Reading a nanobody's interface with a MoaD/ThiS family protein

The starting design is a nanobody that sits against its target, a MoaD/ThiS family protein from Enterobacterales, using CDR2, CDR3 and part of its framework. All structures and effects on binding here are a computer model's best guesses, not measurements.

Target: MIEISLPESLKITSKIKTEAKSINEVLLEIRNIHPEAFKLIAIEKDESCKLKPFITLFINSTMSVDSNPALADGDHLTFEVAISGG

Starting binder: EVQLVESGGGVVQPGRSLRLSCAASGFTFSSYVMHWVRQAPGKGLEWIGNIFPDGTTYYNPSLKSLVTISRDDSTNTLYLQMNSLRAEDTAIYYCARDESGEGWPFTEDFSWGKGTLVTVSS

Computed backbone of the complex, before any changes:
């Protein structure tokens, strides 16, 4: 079971728990549970889901530089929006 | 042909600031999104942020207040300013050219520099 946290700007405090095994399956589950969150972080393309640009992914508080990392039971995924600088 | 050479690394005390440079050659620097990435000893890669041709920047949410990325297209140079350095900022710092044109924080579409070591140590 994997736990998912959505971007803080959405102010969704409940955690999503899933048996998903891939980022695509995670995104599909987010689309079903929180379609407005899905619109912020992802797009549908060719029967699959892809993260939008500037969405950062953390696994157990460590940033992933792989857009499709391996997922393990007990992992905590966090999606966050990259911060615009000035 | 394409070359990215980082410099400015070294040993620095905690709480101090450091500016890293990345000298670019072999391509039209002003047309590319550029990135900074780091790797601490024994850890995976961590994306720091990027800068677009128009000067727009985006940062890793966990590093935002600590770093600033800038570019000087007249000298083909990318910069990373780091402030209030901590021991956990010890890492090899890499600049990279974005091959995708999209600015994704994922490294599969990067062309990498040589890296420069920063050691934060008292």
């Amino acid at each position: 079971m994997i736990e998912i946290s959505l971007p803080e700007s959405l102010k969704i405090t409940s955690k999503i728990k899933t048996e998903a095994k891939s980022i695509n399956e995670v995104l599909l589950e987010i689309r079903n549970i929180h379609p407005e969150a899905f619109k912020l972080i992802a797009i549908e393309k060719d029967e699959s889901c892809k993260l939008k640009p500037f969405i950062t992914l953390f696994i157990n508080s460590t940033m992933s530089v792989d857009s499709n990392p391996a997922l393990a039971d007990g992992d905590h995924l966090t999606f966050e929006v990259a911060i615009s600088g000035g | 042909e394409v070359q990215l050479v980082e410099s400015g690394g070294g040993v620095v005390q905690p709480g101090r600031s450091l500016r890293l440079s990345c000298a670019a050659s072999g391509f039209t620097f002003s047309s590319y999104v550029m990135h900074w990435v780091r790797q601490a000893p024994g850890k995976g890669l961590e994306w720091i942020g990027n800068i677009f041709p128009d000067g727009t920047t985006y940062y890793n949410p966990s590093l935002k207040s600590l770093v600033t990325i800038s570019r000087d297209d007249s000298t083909n140079t990318l910069y990373l300013q780091m402030n209030s350095l901590r021991a956990e900022d010890t890492a090899i710092y890499y600049c990279a050219r974005d091959e995708s044109g999209e600015g994704w924080p994922f490294t599969e579409d990067f062309s990498w520099g040589k890296g420069t070591l920063v050691t934060v140590s008292s």

Numbering is sequential along each chain and follows no antibody scheme. In CDR2, the binder's T57 and Y59 form backbone hydrogen bonds with the target's tail, while its F52 and Y58 meet target F54. In CDR3, binder residues W104 to E108 reach from target K50 across to S67. From the framework, L45 touches target V65, W47 and N60 meet target M63, and P61 rests on target T56, F58, E80, A82 and I83. Each round is compared with the baseline, the best design so far.

1. Binder G103 grazes target F54, and binder P105 rests on target T56. If we swap in G103->R/P105->S, does the binder hold on any differently? Prediction: yes, it loses much of its modelled hold. No reliable pose emerges, and the effects of the two swaps cannot be separated.

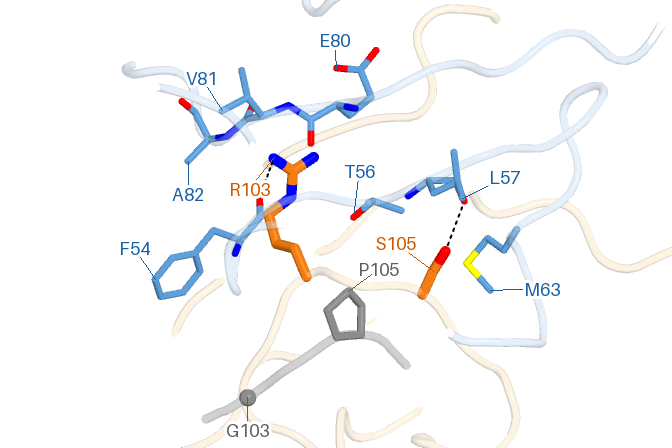
G103->R/P105->S near target F54, T56 and M63, with old side chains in gray, new ones in orange and target residues in blue. Each close-up shows one of several predicted models, with close polar atoms joined by dashes; a bond that most other predictions lack is treated as absent in the text.

2. Binder P105 lies against target T56. Does P105->G alone leave binding intact? Prediction: no, computed binding is badly impaired. The binder's placement becomes uncertain. Glycine has no side chain to set against target T56 and lets the loop flex, either of which could explain the loss.

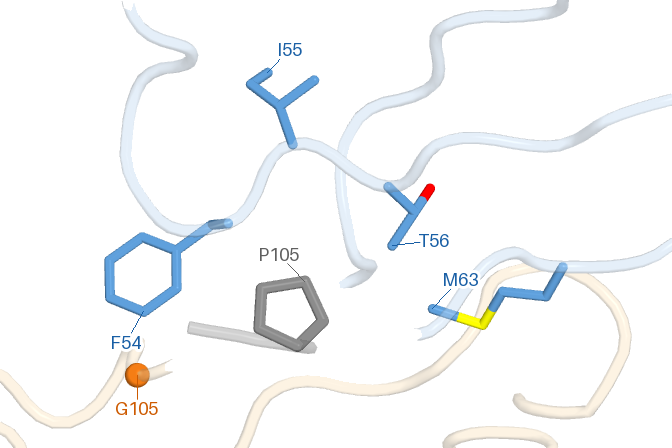
P105->G laid onto the earlier pose, beside target F54, I55, T56 and M63.

3. Binder Y58 contacts target F54 and S84. Is Y58->V a gain-of-affinity swap? Prediction: no, it reduces expected affinity. The new contacts are uncertain, but valine is probably too short to cover the surface that the aromatic ring reaches.

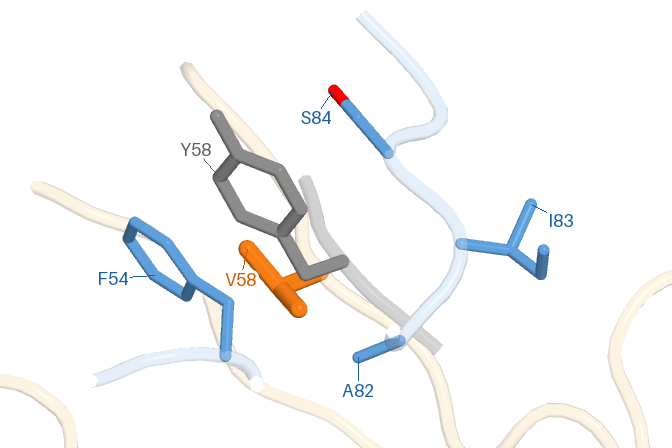
Y58->V beside target F54, A82, I83 and S84.

4. Binder F52 also leans on target F54. Does F52->I reduce the binder's hold? Prediction: no, the modelled hold is about the same, and the starting design remains the baseline. Isoleucine only brushes target F54, while binder W104 gains a hydrogen bond to the backbone of target L51 and binder P105 reaches target M63. These gains may offset the lost packing.

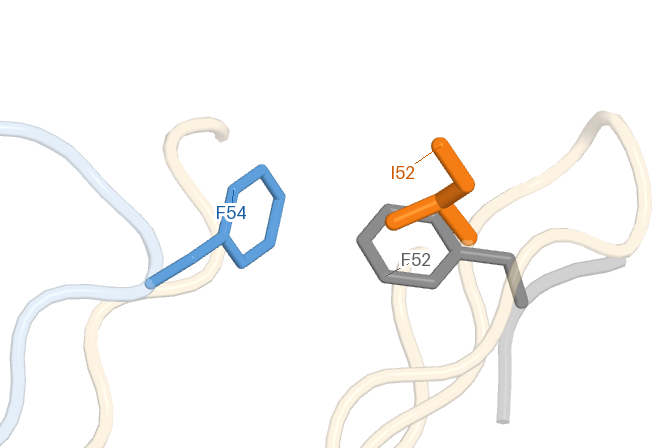
F52->I next to target F54.

5. Binder N50 has no lasting target contact, while binder P105 sits on target T56. With N50->S/P105->S, does the binder hold on any differently? Prediction: yes, its computed hold is far weaker. No dependable pose is found. Sharing P105->S with round 1 makes that swap the suspect, though neither round isolates it.

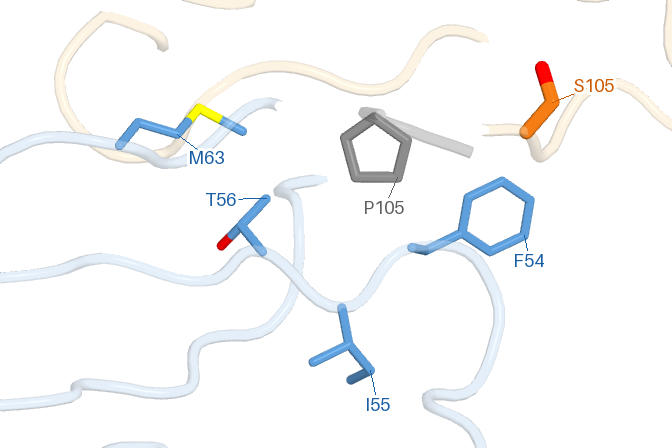
P105->S laid onto the earlier pose, near target F54, I55, T56 and M63.

6. Binder Y58 touches target F54 and S84, and binder F106 nestles among target L51, L57, V65, D66 and S67. Does Y58->L/F106->M leave binding intact? Prediction: no, expected binding falls sharply. The binder cannot be placed with confidence. Both replacements are hydrophobic, so ring shape may matter at one or both sites.

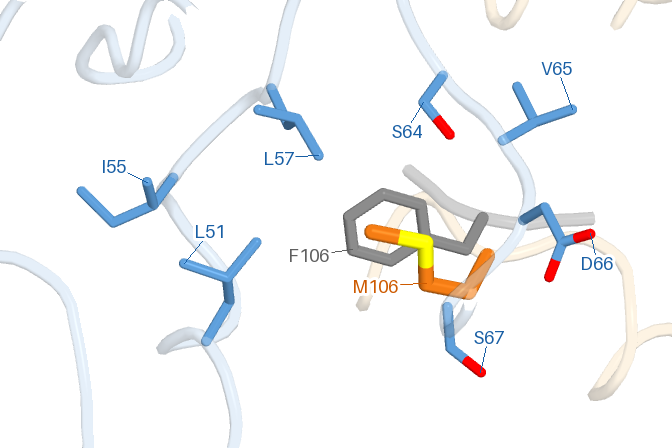
F106->M among target L51, L57, V65, D66 and S67.

7. Binder T107 lies against target V65, and their backbones share a hydrogen bond. Is T107->F a gain-of-affinity swap? Prediction: no, modelled affinity drops steeply. The pose is unresolved, but a bulky ring plausibly keeps the two backbones from meeting.

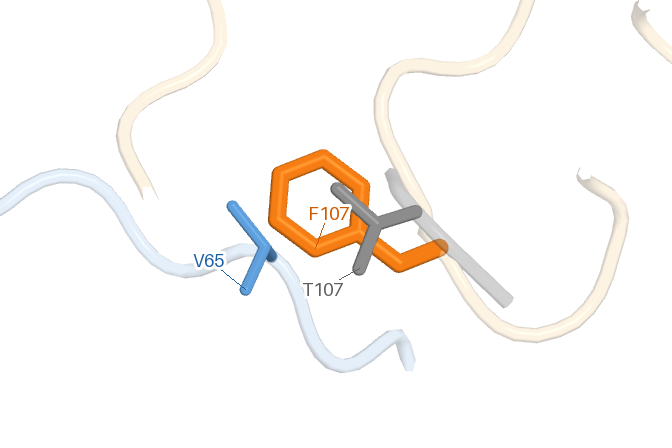
T107->F beside target V65.

8. Consider the same contact between binder T107 and target V65. Does T107->Y reduce the hold? Prediction: yes, the computed hold is greatly reduced. Again there is no trustworthy pose. Tyrosine has a hydroxyl, as threonine does, which suggests that the trouble is size or shape.

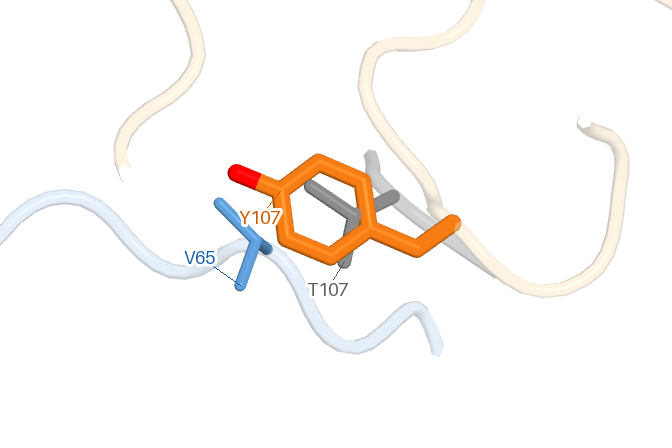
T107->Y beside target V65.

9. Binder F106 occupies the patch around target L51, L57 and V65. If we swap in F106->W, does the hold change? Prediction: yes, the binder is expected to lose hold. Its contacts are unclear. The patch may fit a phenyl ring too closely to accept the larger indole.

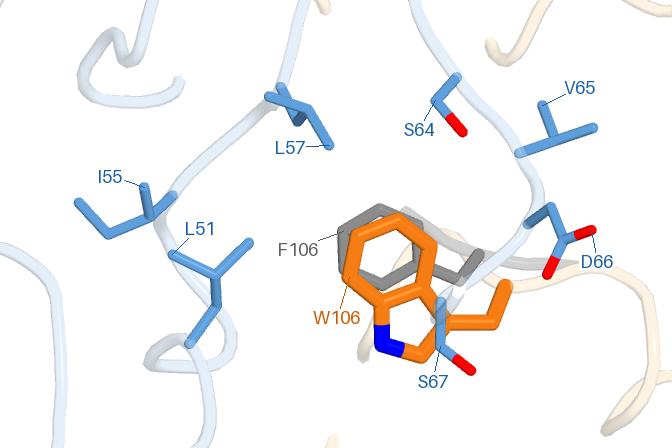
F106->W among target L51, I55, L57 and V65.

10. Binder W104 rests against target K50 and P53. Does W104->Y leave binding intact? Prediction: yes, and modelled binding improves, so this becomes the baseline. Tyrosine keeps those contacts, adds target K52 and hydrogen-bonds to the backbone of target L51. Binder T57 also gains a hydrogen bond to the backbone of target G85. A slimmer ring with a polar tip seems to suit this edge of the site, where backbone groups are within reach.

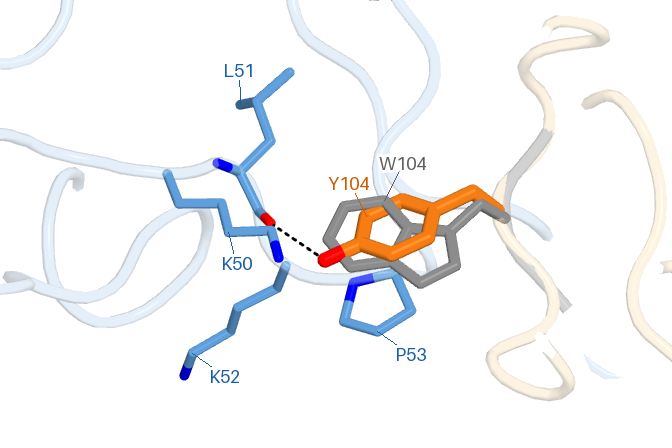
W104->Y beside target K50, L51, K52 and P53.

11. Binder G103 now skims target P53, and binder F106 still sits among target L51, L57 and V65. Is G103->D/F106->A a gain-of-affinity pair? Prediction: no, expected affinity is much lower. No convincing pose remains. Alanine would leave the hydrophobic patch largely empty, though the new aspartate may also contribute.

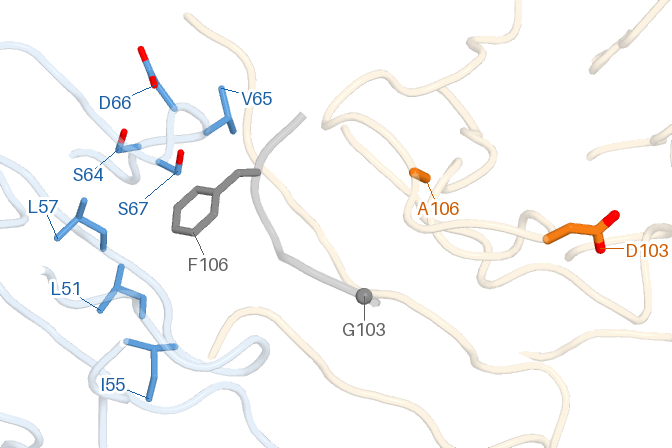
G103->D/F106->A laid onto the earlier pose, with target L51, L57 and V65.

12. Binder T57 hydrogen-bonds to target G85, and binder Y58 contacts target F54, A82 and S84. Does T57->H/Y58->I reduce the hold? Prediction: yes, the modelled hold is far weaker. The placement is unreliable. The result fits a need for the ring at binder position 58, as in round 3, but the histidine cannot be cleared.

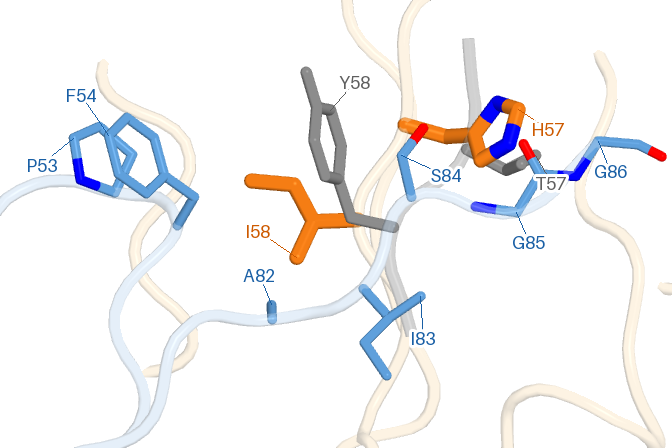
T57->H/Y58->I near target F54, A82, S84 and G85.

13. Binder D98 makes no consistent contact with the target. With D98->L, does the binder hold on any differently? Prediction: yes, it loses much of its computed hold. There is no clear pose, and direct contacts do not explain the loss. Perhaps the aspartate supports the shape of CDR3.

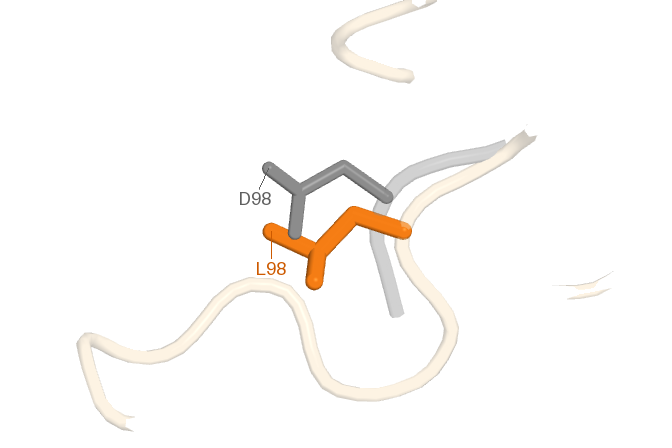
D98->L laid onto the earlier pose, with no target residue close enough to draw.

14. Binder T57 pairs its backbone with target G85 and makes a further hydrogen bond there. Does T57->S leave binding intact? Prediction: yes, expected binding is essentially untouched, and the baseline keeps threonine. Serine retains only the backbone pairing, which suggests that the extra bond adds little.

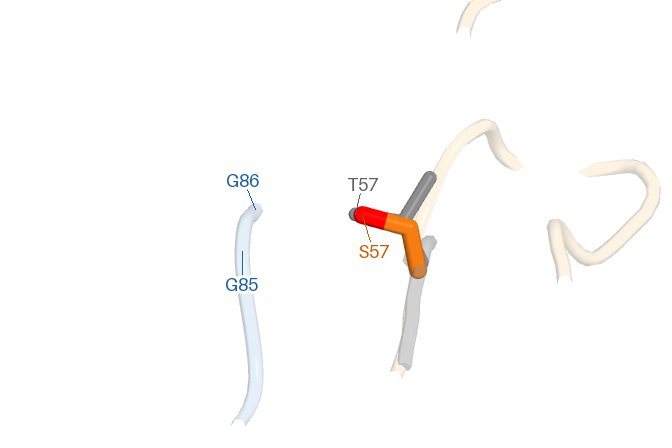
T57->S beside target G85 and G86.

15. Binder T57 bonds to target G85, and binder P105 rests on target T56. Is T57->Q/P105->T a gain-of-affinity pair? Prediction: yes, computed affinity improves greatly, and both swaps join the baseline. Glutamine keeps just the backbone pairing with target G85. Binder T105 contacts target F54 and T56 and hydrogen-bonds to the backbone of target I55. Elsewhere, binder E46 reaches target M63, while binder Y104 loses its bond to target L51. Threonine may succeed by combining a hydroxyl with packing bulk that glycine and serine lack, although neither swap is tested alone.

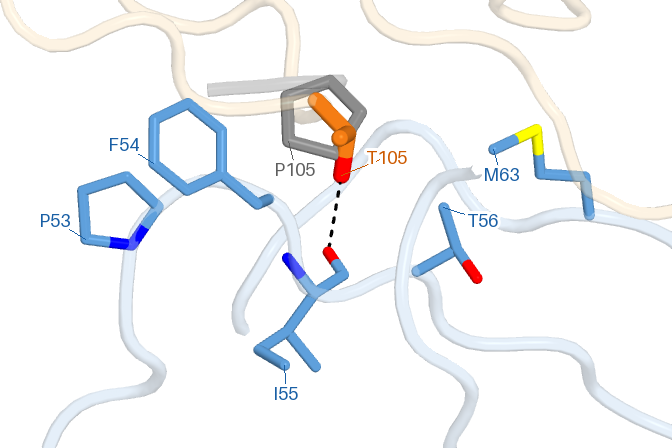
P105->T beside target F54, I55, T56 and M63.

16. Binder G103 lightly touches target P53 and F54, and binder F106 covers target L51, L57, V65, D66 and S67. Does G103->Q/F106->H reduce the hold? Prediction: yes, the modelled hold is sharply reduced. The pose is too uncertain to read, and either swap could be responsible.

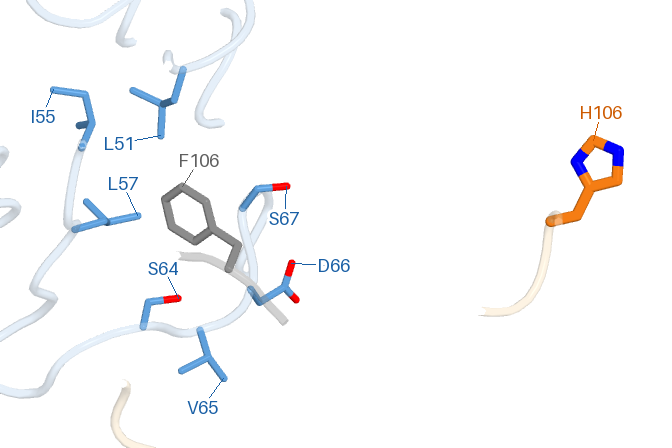
F106->H laid onto the earlier pose, among target L51, L57, V65 and S67.

17. Binder F106 starts from those same contacts. If we swap in F106->H alone, does the hold change? Prediction: yes, the expected hold is far weaker. Histidine still meets target V65, D66 and S67 but leaves L51 and L57. Binder T105 also loses its packing against target F54 and T56, as does binder E46 against target M63. The smaller, more polar ring probably suits the leucines poorly and unsettles nearby contacts.

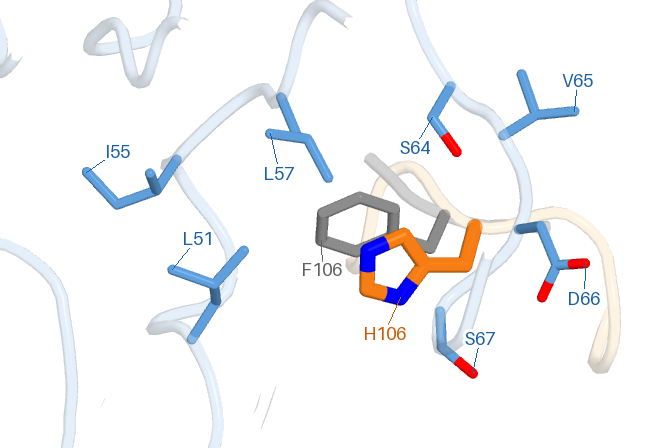
F106->H among target L51, L57, V65, D66 and S67.

18. Binder Q57 and Y59 pair their backbones with target G85 and I83 respectively, and the tyrosine also leans on target G85. Does Q57->F/Y59->I leave binding intact? Prediction: yes, computed binding is about the same, and the baseline stands. Both backbone bonds survive, and binder F57 takes over the packing against target G85. Reliance on backbone atoms probably explains this tolerance.

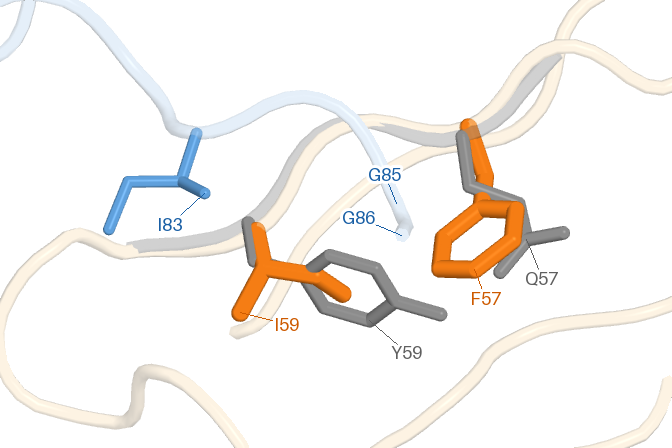
Q57->F/Y59->I along target I83, G85 and G86.

19. Binder Y59 bonds to target I83 and rests on target G85, while binder E102 grazes target P53 and F54. Is Y59->L/E102->F a gain-of-affinity pair? Prediction: no, modelled affinity falls a long way. Leucine keeps the backbone bond but gives up the packing against target G85, which binder Q57 picks up. Binder F102 remains at the fringe of the interface. These small contact changes do not explain so large a loss.

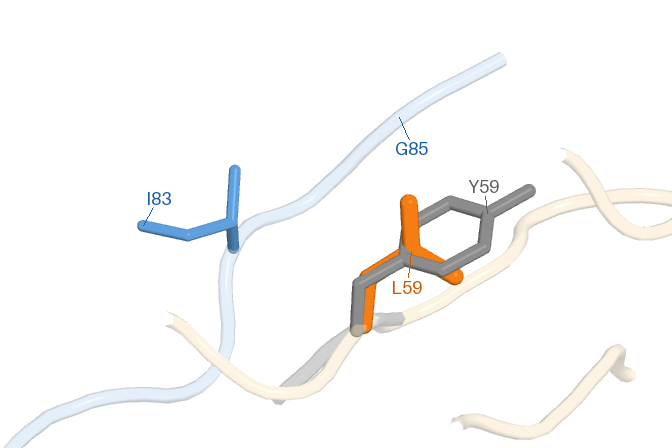
Y59->L beside target I83 and G85.

The best design overall is the baseline from round 15. It carries T57->Q/W104->Y/P105->T and is predicted to bind far better than the start, with a confidently modelled interface.

Final binder: EVQLVESGGGVVQPGRSLRLSCAASGFTFSSYVMHWVRQAPGKGLEWIGNIFPDGTQYYNPSLKSLVTISRDDSTNTLYLQMNSLRAEDTAIYYCARDESGEGYTFTEDFSWGKGTLVTVSS

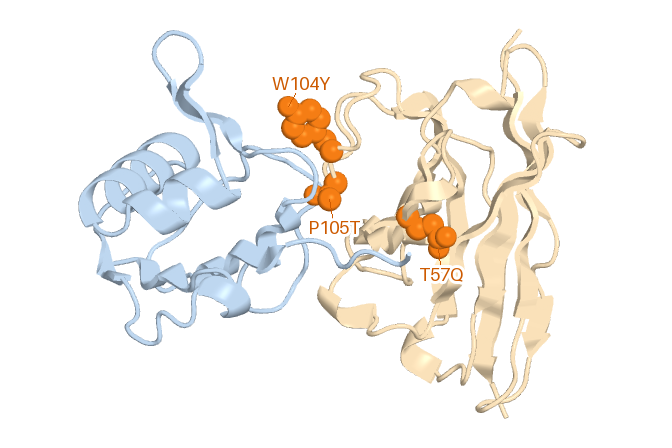
The whole final complex, with the target in pale blue, the binder in pale orange and the side chains changed from the start as orange spheres.

What does this target want from a binder? The predictions favor a closely fitted CDR3. That means phenylalanine at binder position 106 for the hydrophobic patch of target L51, L57 and V65, tyrosine at 104 against target K52 and P53, and a compact residue such as threonine at 107, where the backbone pairs with target V65. Threonine at 105, favored together with glutamine at 57, offers both packing and a hydrogen bond to target I55.

In CDR2, the predictions favor tyrosine at 58 against target F54 and S84, flanked by backbone bonds from 57 and 59 to the target's tail. There is some room to vary the side chains at binder positions 52 and 57. The framework contacts, including those of W47 and P61, persist but are untested.

The predictions argue against glycine at binder position 105, histidine or tryptophan at 106, aromatic rings at 107, valine at 58, and leucine in place of D98, even though that aspartate has no steady target contact. Replacing binder G103 also calls for caution, although it is only ever changed alongside another residue.